# Shaping a minibinder against a ChlI-like domain

The target is a magnesium chelatase ChlI-like catalytic domain-containing protein from an unclassified Mycolicibacterium, possibly just one domain of it.

Target sequence: MGLLASLPGRSALWHATVQAVARSAIAGGRLLLFGPAGSGKTVLAEAVVDWLNNQARVSASEQRCAARLVDDIDVQSRPDADLLRTRLEAGSQLLTVATTEGLTTADLDDRLLGEFEHVVGVPDLSRRPDDIADIAAQVVSRITDGRAALTR

The binder is a helical miniprotein of 72 residues.

Starting sequence: PTRRERMKENLREAIRLAREVLGEDDPDAPELQEFLDEPPPEEESDEEFFRKAMRGFDRLIRSLRRNYRRRQ

Folding the sequences together gives this model.
Amino acid sequence: MGLLASLPGRSALWHATVQAVARSAIAGGRLLLFGPAGSGKTVLAEAVVDWLNNQARVSASEQRCAARLVDDIDVQSRPDADLLRTRLEAGSQLLTVATTEGLTTADLDDRLLGEFEHVVGVPDLSRRPDDIADIAAQVVSRITDGRAALTR
Amino acid sequence: PTRRERMKENLREAIRLAREVLGEDDPDAPELQEFLDEPPPEEESDEEFFRKAMRGFDRLIRSLRRNYRRRQ
Repeated sequence: MGLLASLPGRSALWHATVQAVARSAIAGGRLLLFGPAGSGKTVLAEAVVDWLNNQARVSASEQRCAARLVDDIDVQSRPDADLLRTRLEAGSQLLTVATTEGLTTADLDDRLLGEFEHVVGVPDLSRRPDDIADIAAQVVSRITDGRAALTR
Repeated sequence: PTRRERMKENLREAIRLAREVLGEDDPDAPELQEFLDEPPPEEESDEEFFRKAMRGFDRLIRSLRRNYRRRQ
């Protein structure tokens, strides 16, 4: 099942972004999503992690890789960036999807950036405003619908 | 409709949806609504408006996720 089918958003910019992310995720390794505040990069990152973990669950392969989210790596100080690099390398069997805020990756520590095999930009929602309501609706739906049966 | 008005329309729908699940003590939905309802500063560029609007939306989405986890 394609990643695009599991995500909200109908704009052409979003479609192209999701396809690039899907290609990167299938190739394996560490994936960094960058974009300005409110771009939906974290929503996309969470969906990718869920998608990768679902693929791992349905695979009978002994080489199953769990995926993890490392959100907001741009808030790391230089010592914290070094710690994060160490954690990424120590967990090398995990597929990592990370996010950072910015129109580019220029402000991110170069050595930390070098830990990622794939770097994809998420376009600002101001360029695709019709996706805003779709994203909100999906988030709310997951909160309310996924809760209906779990604790009762 | 202008670019700003189109953005405001979409954000108001997002707020409406979020308020169905956010608690009464959440500040992010009311703060974003107040931002949208304020008269714009005379010197505010479209770029500045969109930047502020998107930061508010990002906070709203994060609040939705935090609120869900708290209620679990």

The site is a largely helical stretch of the target from L125 to I143, where greasy side chains lie near the acidic D130. The starting binder meets it with helices 1 and 3. Binder residues M7, L11 and F57 gather around the target's I132, while R6 forms a salt bridge with D130 and L64 and Y68 reach I143.

Every structure and binding change here comes from a computer model, and none has been measured. Each step makes replacements in the parent, the best design so far. Residues numbered above 100 belong to the target, and the others belong to the binder unless stated otherwise.

## Step 1: R6K/L17Y/F57L

With R6K/L17Y/F57L, the design is predicted to bind far worse. In the parent, R6 pairs with D130, L17 rests on A136 and A137, and F57 covers L125, I132 and I135. The variant cannot be placed reliably on the target. A smaller side chain at 57 may underfill its patch and tyrosine may crowd the alanines, but the causes cannot be separated. The parent stays.

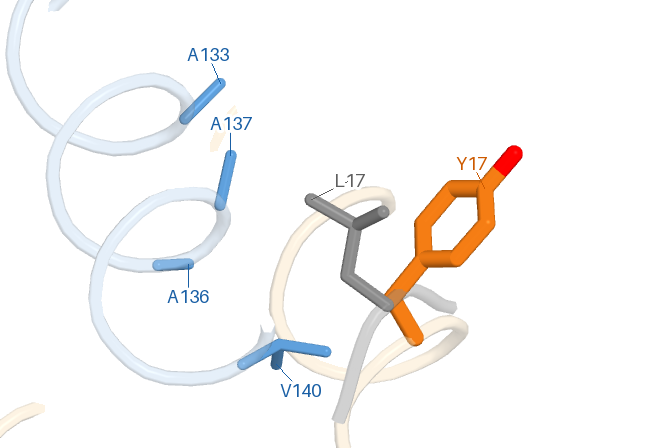
L17Y near A136 and A137, with the variant overlaid on the parent's pose, the old side chain in gray, the new one in orange and target residues in blue. Here and below, any dashes link polar atoms that lie close in one sampled model; a bond that most other predictions lack is treated as absent in the text.

## Step 2: R6E/Y68K

R6E/Y68K is also predicted to bind far worse, and is dropped. Again no trustworthy pose emerges. Glutamate would turn the attraction between R6 and D130 into repulsion, while lysine would put a charge where Y68 lies against the nonpolar I143. Either could be responsible.

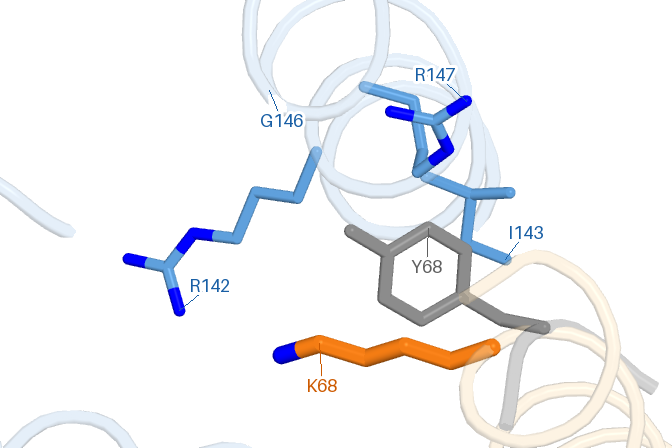
Y68K beside R142 and I143, with the variant overlaid on the parent's pose.

## Step 3: A18I/Y68H

The A18I/Y68H variant is predicted to bind better and becomes the parent. Histidine keeps tyrosine's contact with I143, and I18 only grazes A136 and V140, little more than alanine did. The clearer change is nearby, where L22 takes up V140 and I143 as L64 lets go of them. The gain may come from this repacking.

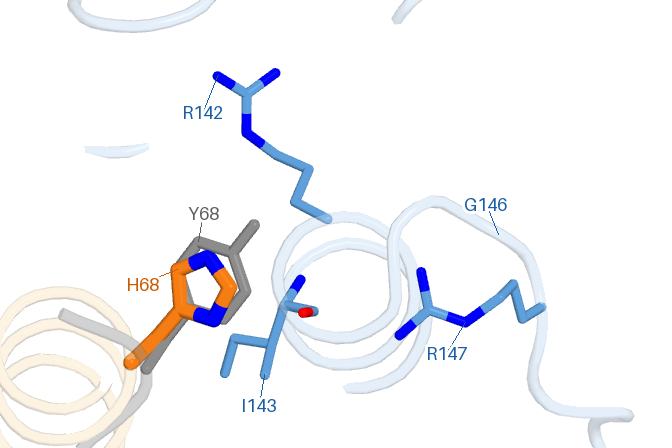
Y68H next to the target's R142 and I143.

## Step 4: R16Q/F50Y

R16Q/F50Y leaves predicted binding about the same, so the parent stands. Neither residue at 16 holds on to the target, and Y50 sits against S126 as phenylalanine did. R62 loses both a salt bridge with the target's D72 and a repulsive approach to the target's K41, changes that may offset each other.

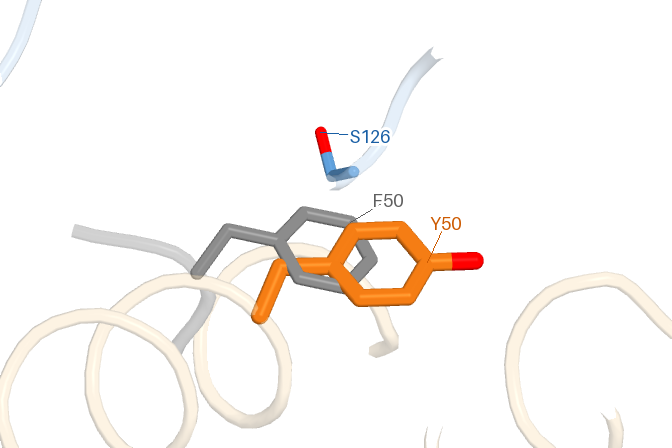
F50Y beside the target's S126.

## Step 5: E20Q

E20Q makes no appreciable difference to predicted binding and is not kept. Neither glutamate nor glutamine has a lasting contact with the target here, so the charge probably has little to act on.

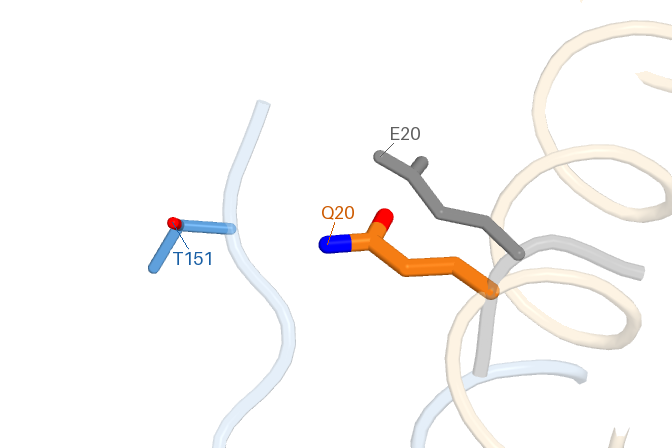
E20Q with the target's T151.

## Step 6: M7V/P30N

With M7V/P30N, the binder is predicted to bind better, and both replacements carry forward. Valine keeps methionine's contact with S126 but gives up I132, while position 30, in helix 2, makes no steady contact either way.

Around them, R6 settles on P129, M54 reaches S126 and N10 gains a hydrogen bond to the backbone of A133, although L22 leaves V140 and I143. A shorter side chain at 7 may let this end seat more closely, but an indirect effect of N30 is also possible.

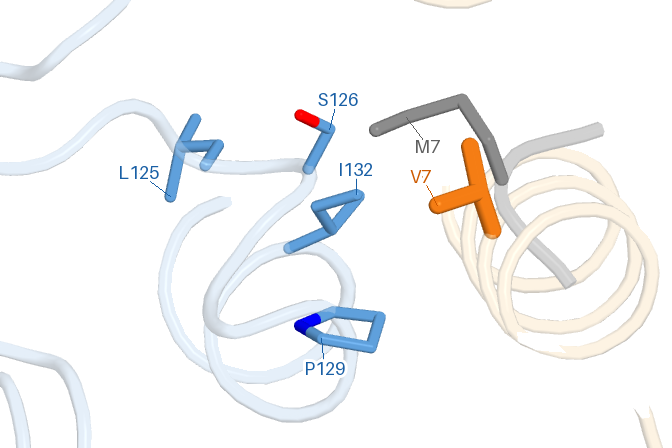
M7V among L125, S126, P129 and I132.

## Step 7: R3M/L17Y

Introducing R3M/L17Y gives a design predicted to bind far worse, and it is discarded. The parent's R3 hydrogen bonds to S126, including its backbone, and L17 rests on A137. Methionine's side chain cannot donate those bonds, and the variant has no dependable pose. L17Y has now featured in two such results, which casts suspicion on a large ring here without isolating it.

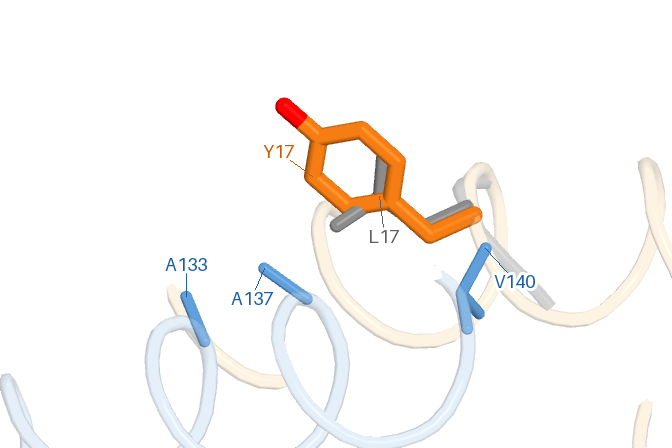
L17Y near A133, A137 and V140, with the variant overlaid on the parent's pose.

## Step 8: V7T/F50R

V7T/F50R is predicted to bind far worse, leaving the parent in place. Threonine is shaped like valine but carries a hydroxyl, and it only brushes S126, P129 and I132. R50 still meets S126, while R3 loses its hydrogen bond to that residue's backbone. Added polarity may be costly where nonpolar side chains covered the target, though either replacement could dominate.

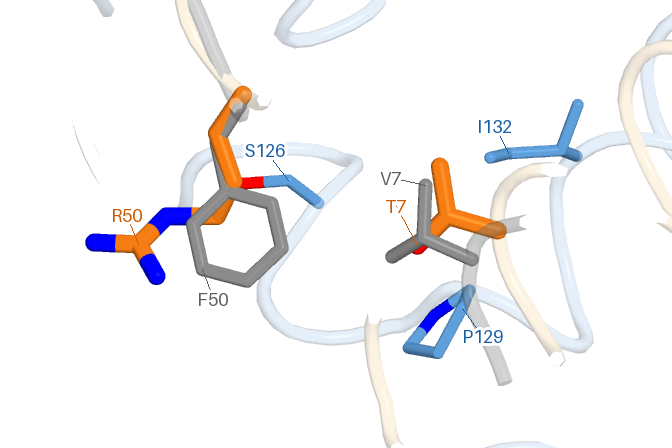
V7T and F50R around S126, P129 and I132.

## Step 9: R3F/R6A/H68F

For R3F/R6A/H68F, predicted binding is essentially unchanged, and the parent is retained. F3 trades the hydrogen bonds to S126 for packing against S126 and P129. A6 gives up the D130 salt bridge, and F68 keeps the I143 contact. Elsewhere, R62 and R65 form salt bridges with the target's D72 and E46. The arginines at 3 and 6 thus look dispensable, at least when other contacts can compensate.

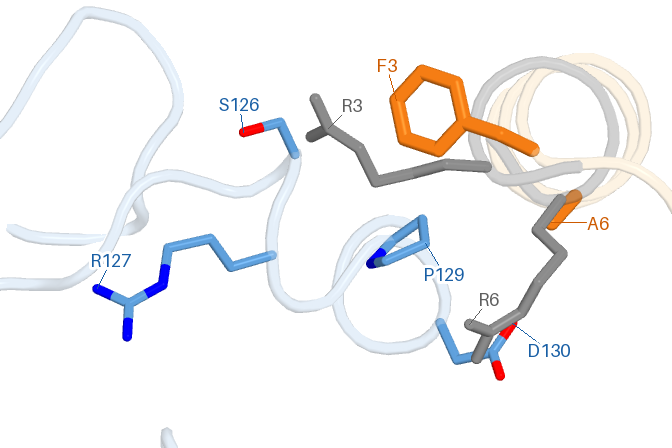
R3F and R6A near S126, P129 and D130.

## Step 10: A14E/L17G

A14E/L17G is predicted to bind about as well as the parent and is set aside. Where alanine only skimmed I132 and A136, E14 lies across A136, A137 and V140. G17 gives up leucine's contact with A137 and just grazes A148 and T151. The pose shifts, and R3 now pairs with D130. Glutamate may be using room that leucine vacated, so this says little about either replacement alone.

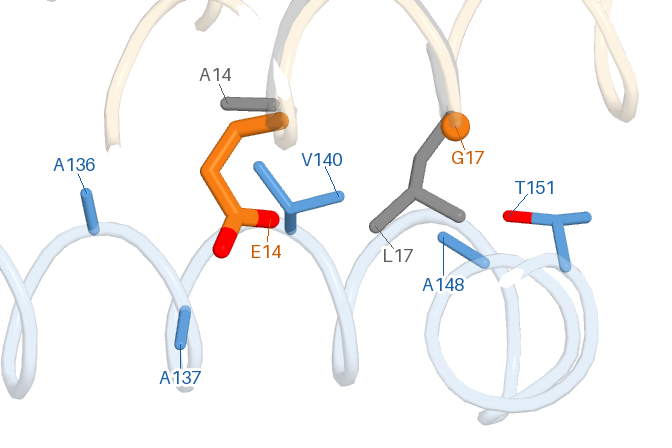
A14E and L17G near A136, A137 and V140, with the parent overlaid on the new pose.

## Step 11: N10E/F50L/H68I

The N10E/F50L/H68I design is predicted to bind better and takes over as parent. L50 keeps the S126 contact, and I68 adds R142 to I143. E10 retains asparagine's contacts with P129, I132 and the A133 backbone, but comes close to the like-charged D130, which would normally be unfavorable.

Elsewhere, I18 closes on V140, L22 on I143 and I61 on I135. This wider hydrophobic contact plausibly explains the gain, which belongs to the replacements as a group.

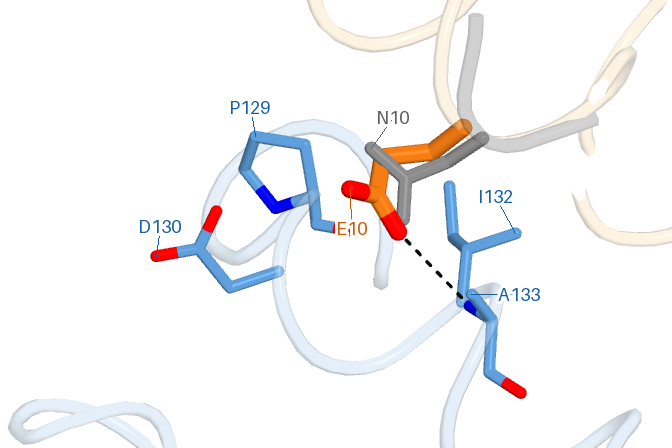
N10E among P129, D130, I132 and A133.

## Step 12: E10Y

E10Y on its own is predicted to bind far worse and is rejected. Tyrosine removes the charge repulsion and even hydrogen bonds to D130, but the bond to the A133 backbone disappears. The pose shifts, separating R6 from P129, E13 from A133 and I18 from V140. The ring seems too bulky for a spot that accommodates asparagine or glutamate, and an attractive local bond apparently cannot pay for displacing the helix.

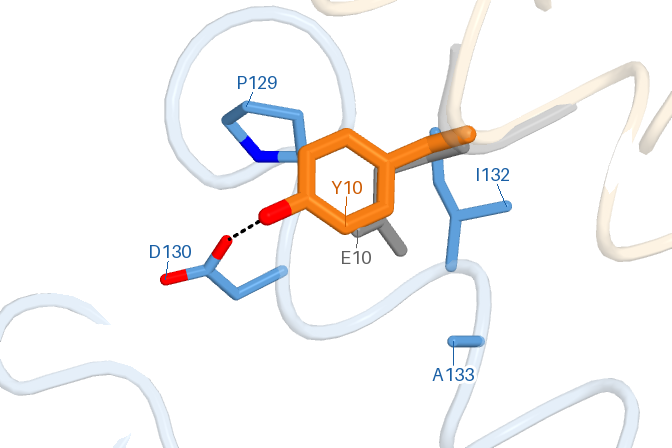
E10Y beside P129, D130, I132 and A133.

## Step 13: M54W/R65V

With M54W/R65V, the binder is predicted to bind far worse, so the parent stays. Flexible M54 fits against L125, S126 and I132, and the long side chain of R65 lies on V139. The variant has no credible pose to inspect. Rigid tryptophan may overfill the first spot, or valine may fall short of the second.

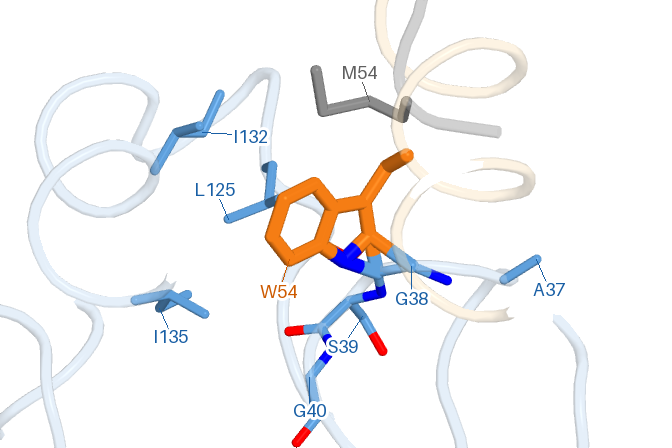
M54W near the target's G38, L125, I132 and I135.

## Step 14: V21Y

V21Y is predicted to bind better and gives a new parent. Tyrosine keeps valine's contact with V140 and extends to A148. L22 also gains V140 as I18 eases away from it, and V7 reaches I132. With only one replacement, the credit is clear. The likely reason is that this edge of the site has room for a ring to cover more surface.

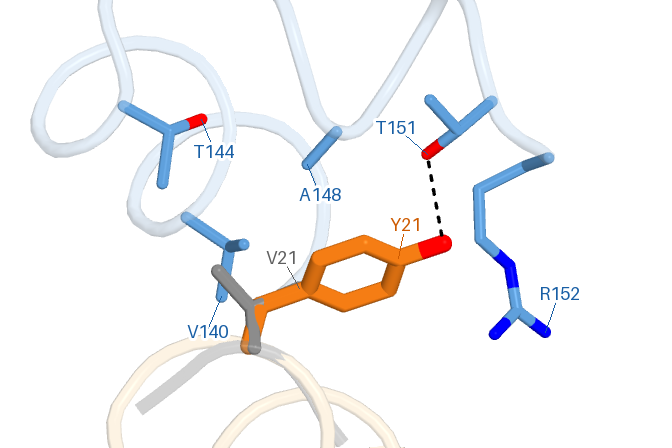
V21Y with V140, T144, A148 and T151.

## Step 15: R16H/L64G/R71A

The R16H/L64G/R71A variant is predicted to bind far worse and is not kept. The model cannot settle on a pose for it. In the parent, R16 has no steady contact and R71 merely brushes I143, whereas L64 presses on V139 and I143. L64G is the likeliest culprit, since glycine removes that packing and tends to destabilize helices.

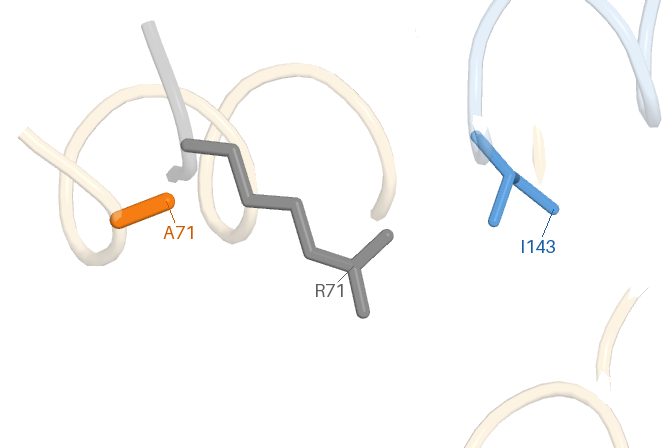
R71A near the target's I143.

## Step 16: I18V/Y21L

I18V/Y21L is predicted to bind worse, and the parent holds. Position 18 only skims V140 with either side chain. L21 keeps V140 but, like the original valine, misses A148. That fits the idea that tyrosine's reach is what helps, although I18V may contribute to the loss.

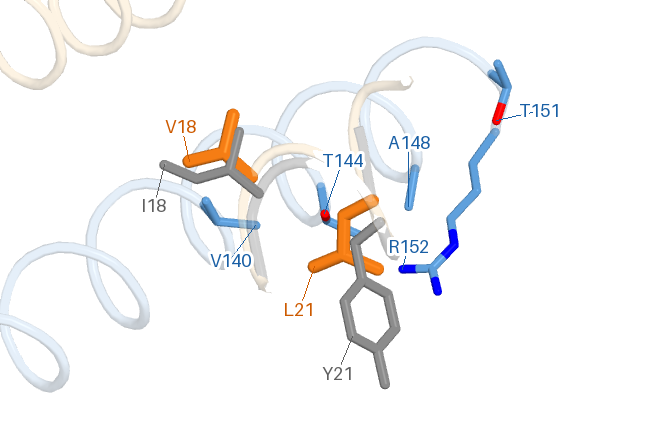
Y21L and I18V near V140, T144 and A148.

## Step 17: A14Q/I61M/R65F

After A14Q/I61M/R65F, the design is predicted to bind far worse and is dropped. No reliable pose is found. The parent's A14 lightly touches I132 and A136, I61 covers I135 and V139, and R65 also lies on V139. Glutamine may lack room while L17 is present, unlike glutamate alongside G17 in step 10. Disturbed packing around V139 is just as plausible.

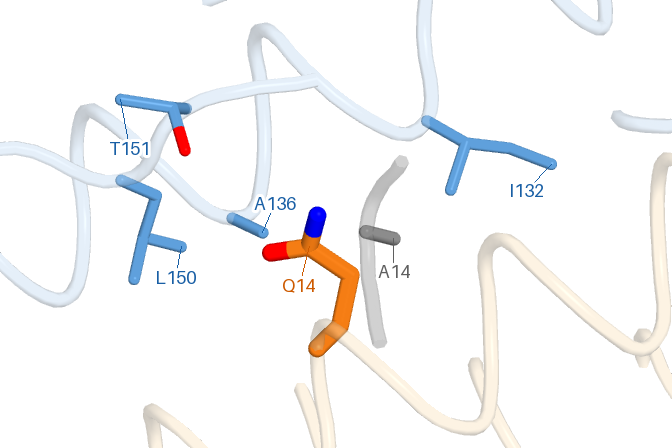
A14Q near I132, A136, L150 and T151.

## Step 18: L50V/I68M

L50V/I68M is predicted to bind far worse, so the parent remains. Methionine preserves the contacts with R142 and I143, but the shorter V50 hardly reaches S126. V7 also loses I132, and R65 loses V139. Valine's short reach is a reasonable suspect, though the contacts do not clear I68M.

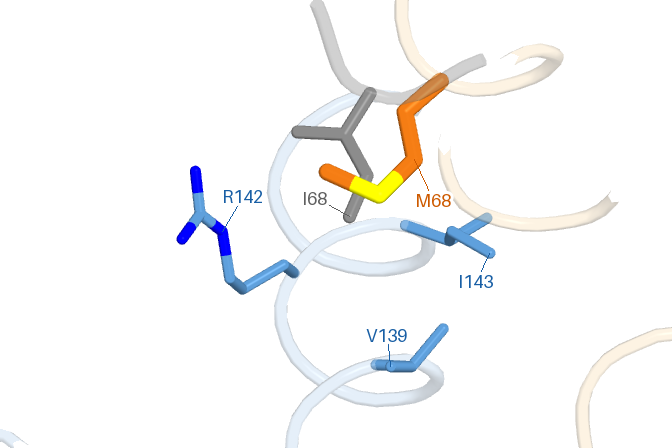
I68M beside V139, R142 and I143.

## What this target wants from a binder

The best design is the one from step 14, carrying M7V/N10E/A18I/V21Y/P30N/F50L/Y68I. It is predicted to bind far better than the start, and its interface is modelled with confidence.

Final sequence: PTRRERVKEELREAIRLIREYLGEDDPDANELQEFLDEPPPEEESDEEFLRKAMRGFDRLIRSLRRNIRRRQ

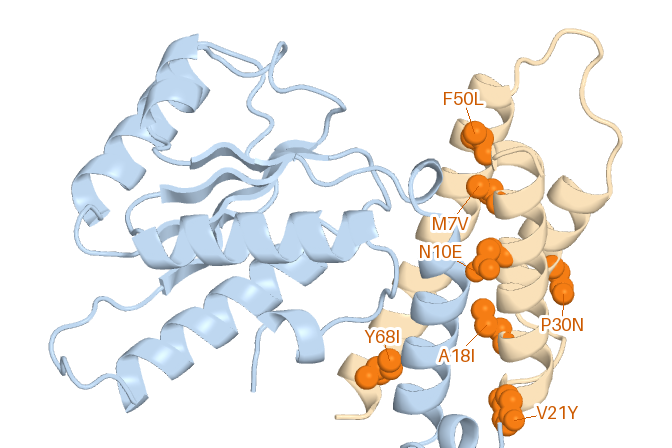
The final complex, with the target in pale blue, the binder in pale orange and side chains that differ from the start as orange spheres.

The predictions favor a continuous, mostly hydrophobic face built from helices 1 and 3. At one end, V7, L11, M54 and F57 surround the target's I132, with M54 and F57 also covering L125. Position 7 suits a compact nonpolar residue, and position 50 one long enough to reach S126, such as leucine.

Further along, I61, L64, R65 and I68 line the target's I135, V139 and I143, and their nonpolar bulk appears worth preserving. L17 meets A137, while L22 and Y21 cover V140. The most clearly isolated gain is tyrosine at 21, which reaches on to A148.

Among polar contacts, the predictions favor asparagine or glutamate at 10, keeping the hydrogen bond to the A133 backbone. The salt bridge from R6 to D130 persists but seems exchangeable, and the charge at 20 matters little.

The clearest thing to avoid is tyrosine at 10. With less certainty, because they came with other replacements, the predictions also disfavor large rings at 17 and 54, shrinking 50 to valine, 57 to leucine or 64 to glycine, threonine at 7, glutamate at 6, and positive charges at 50 and 68.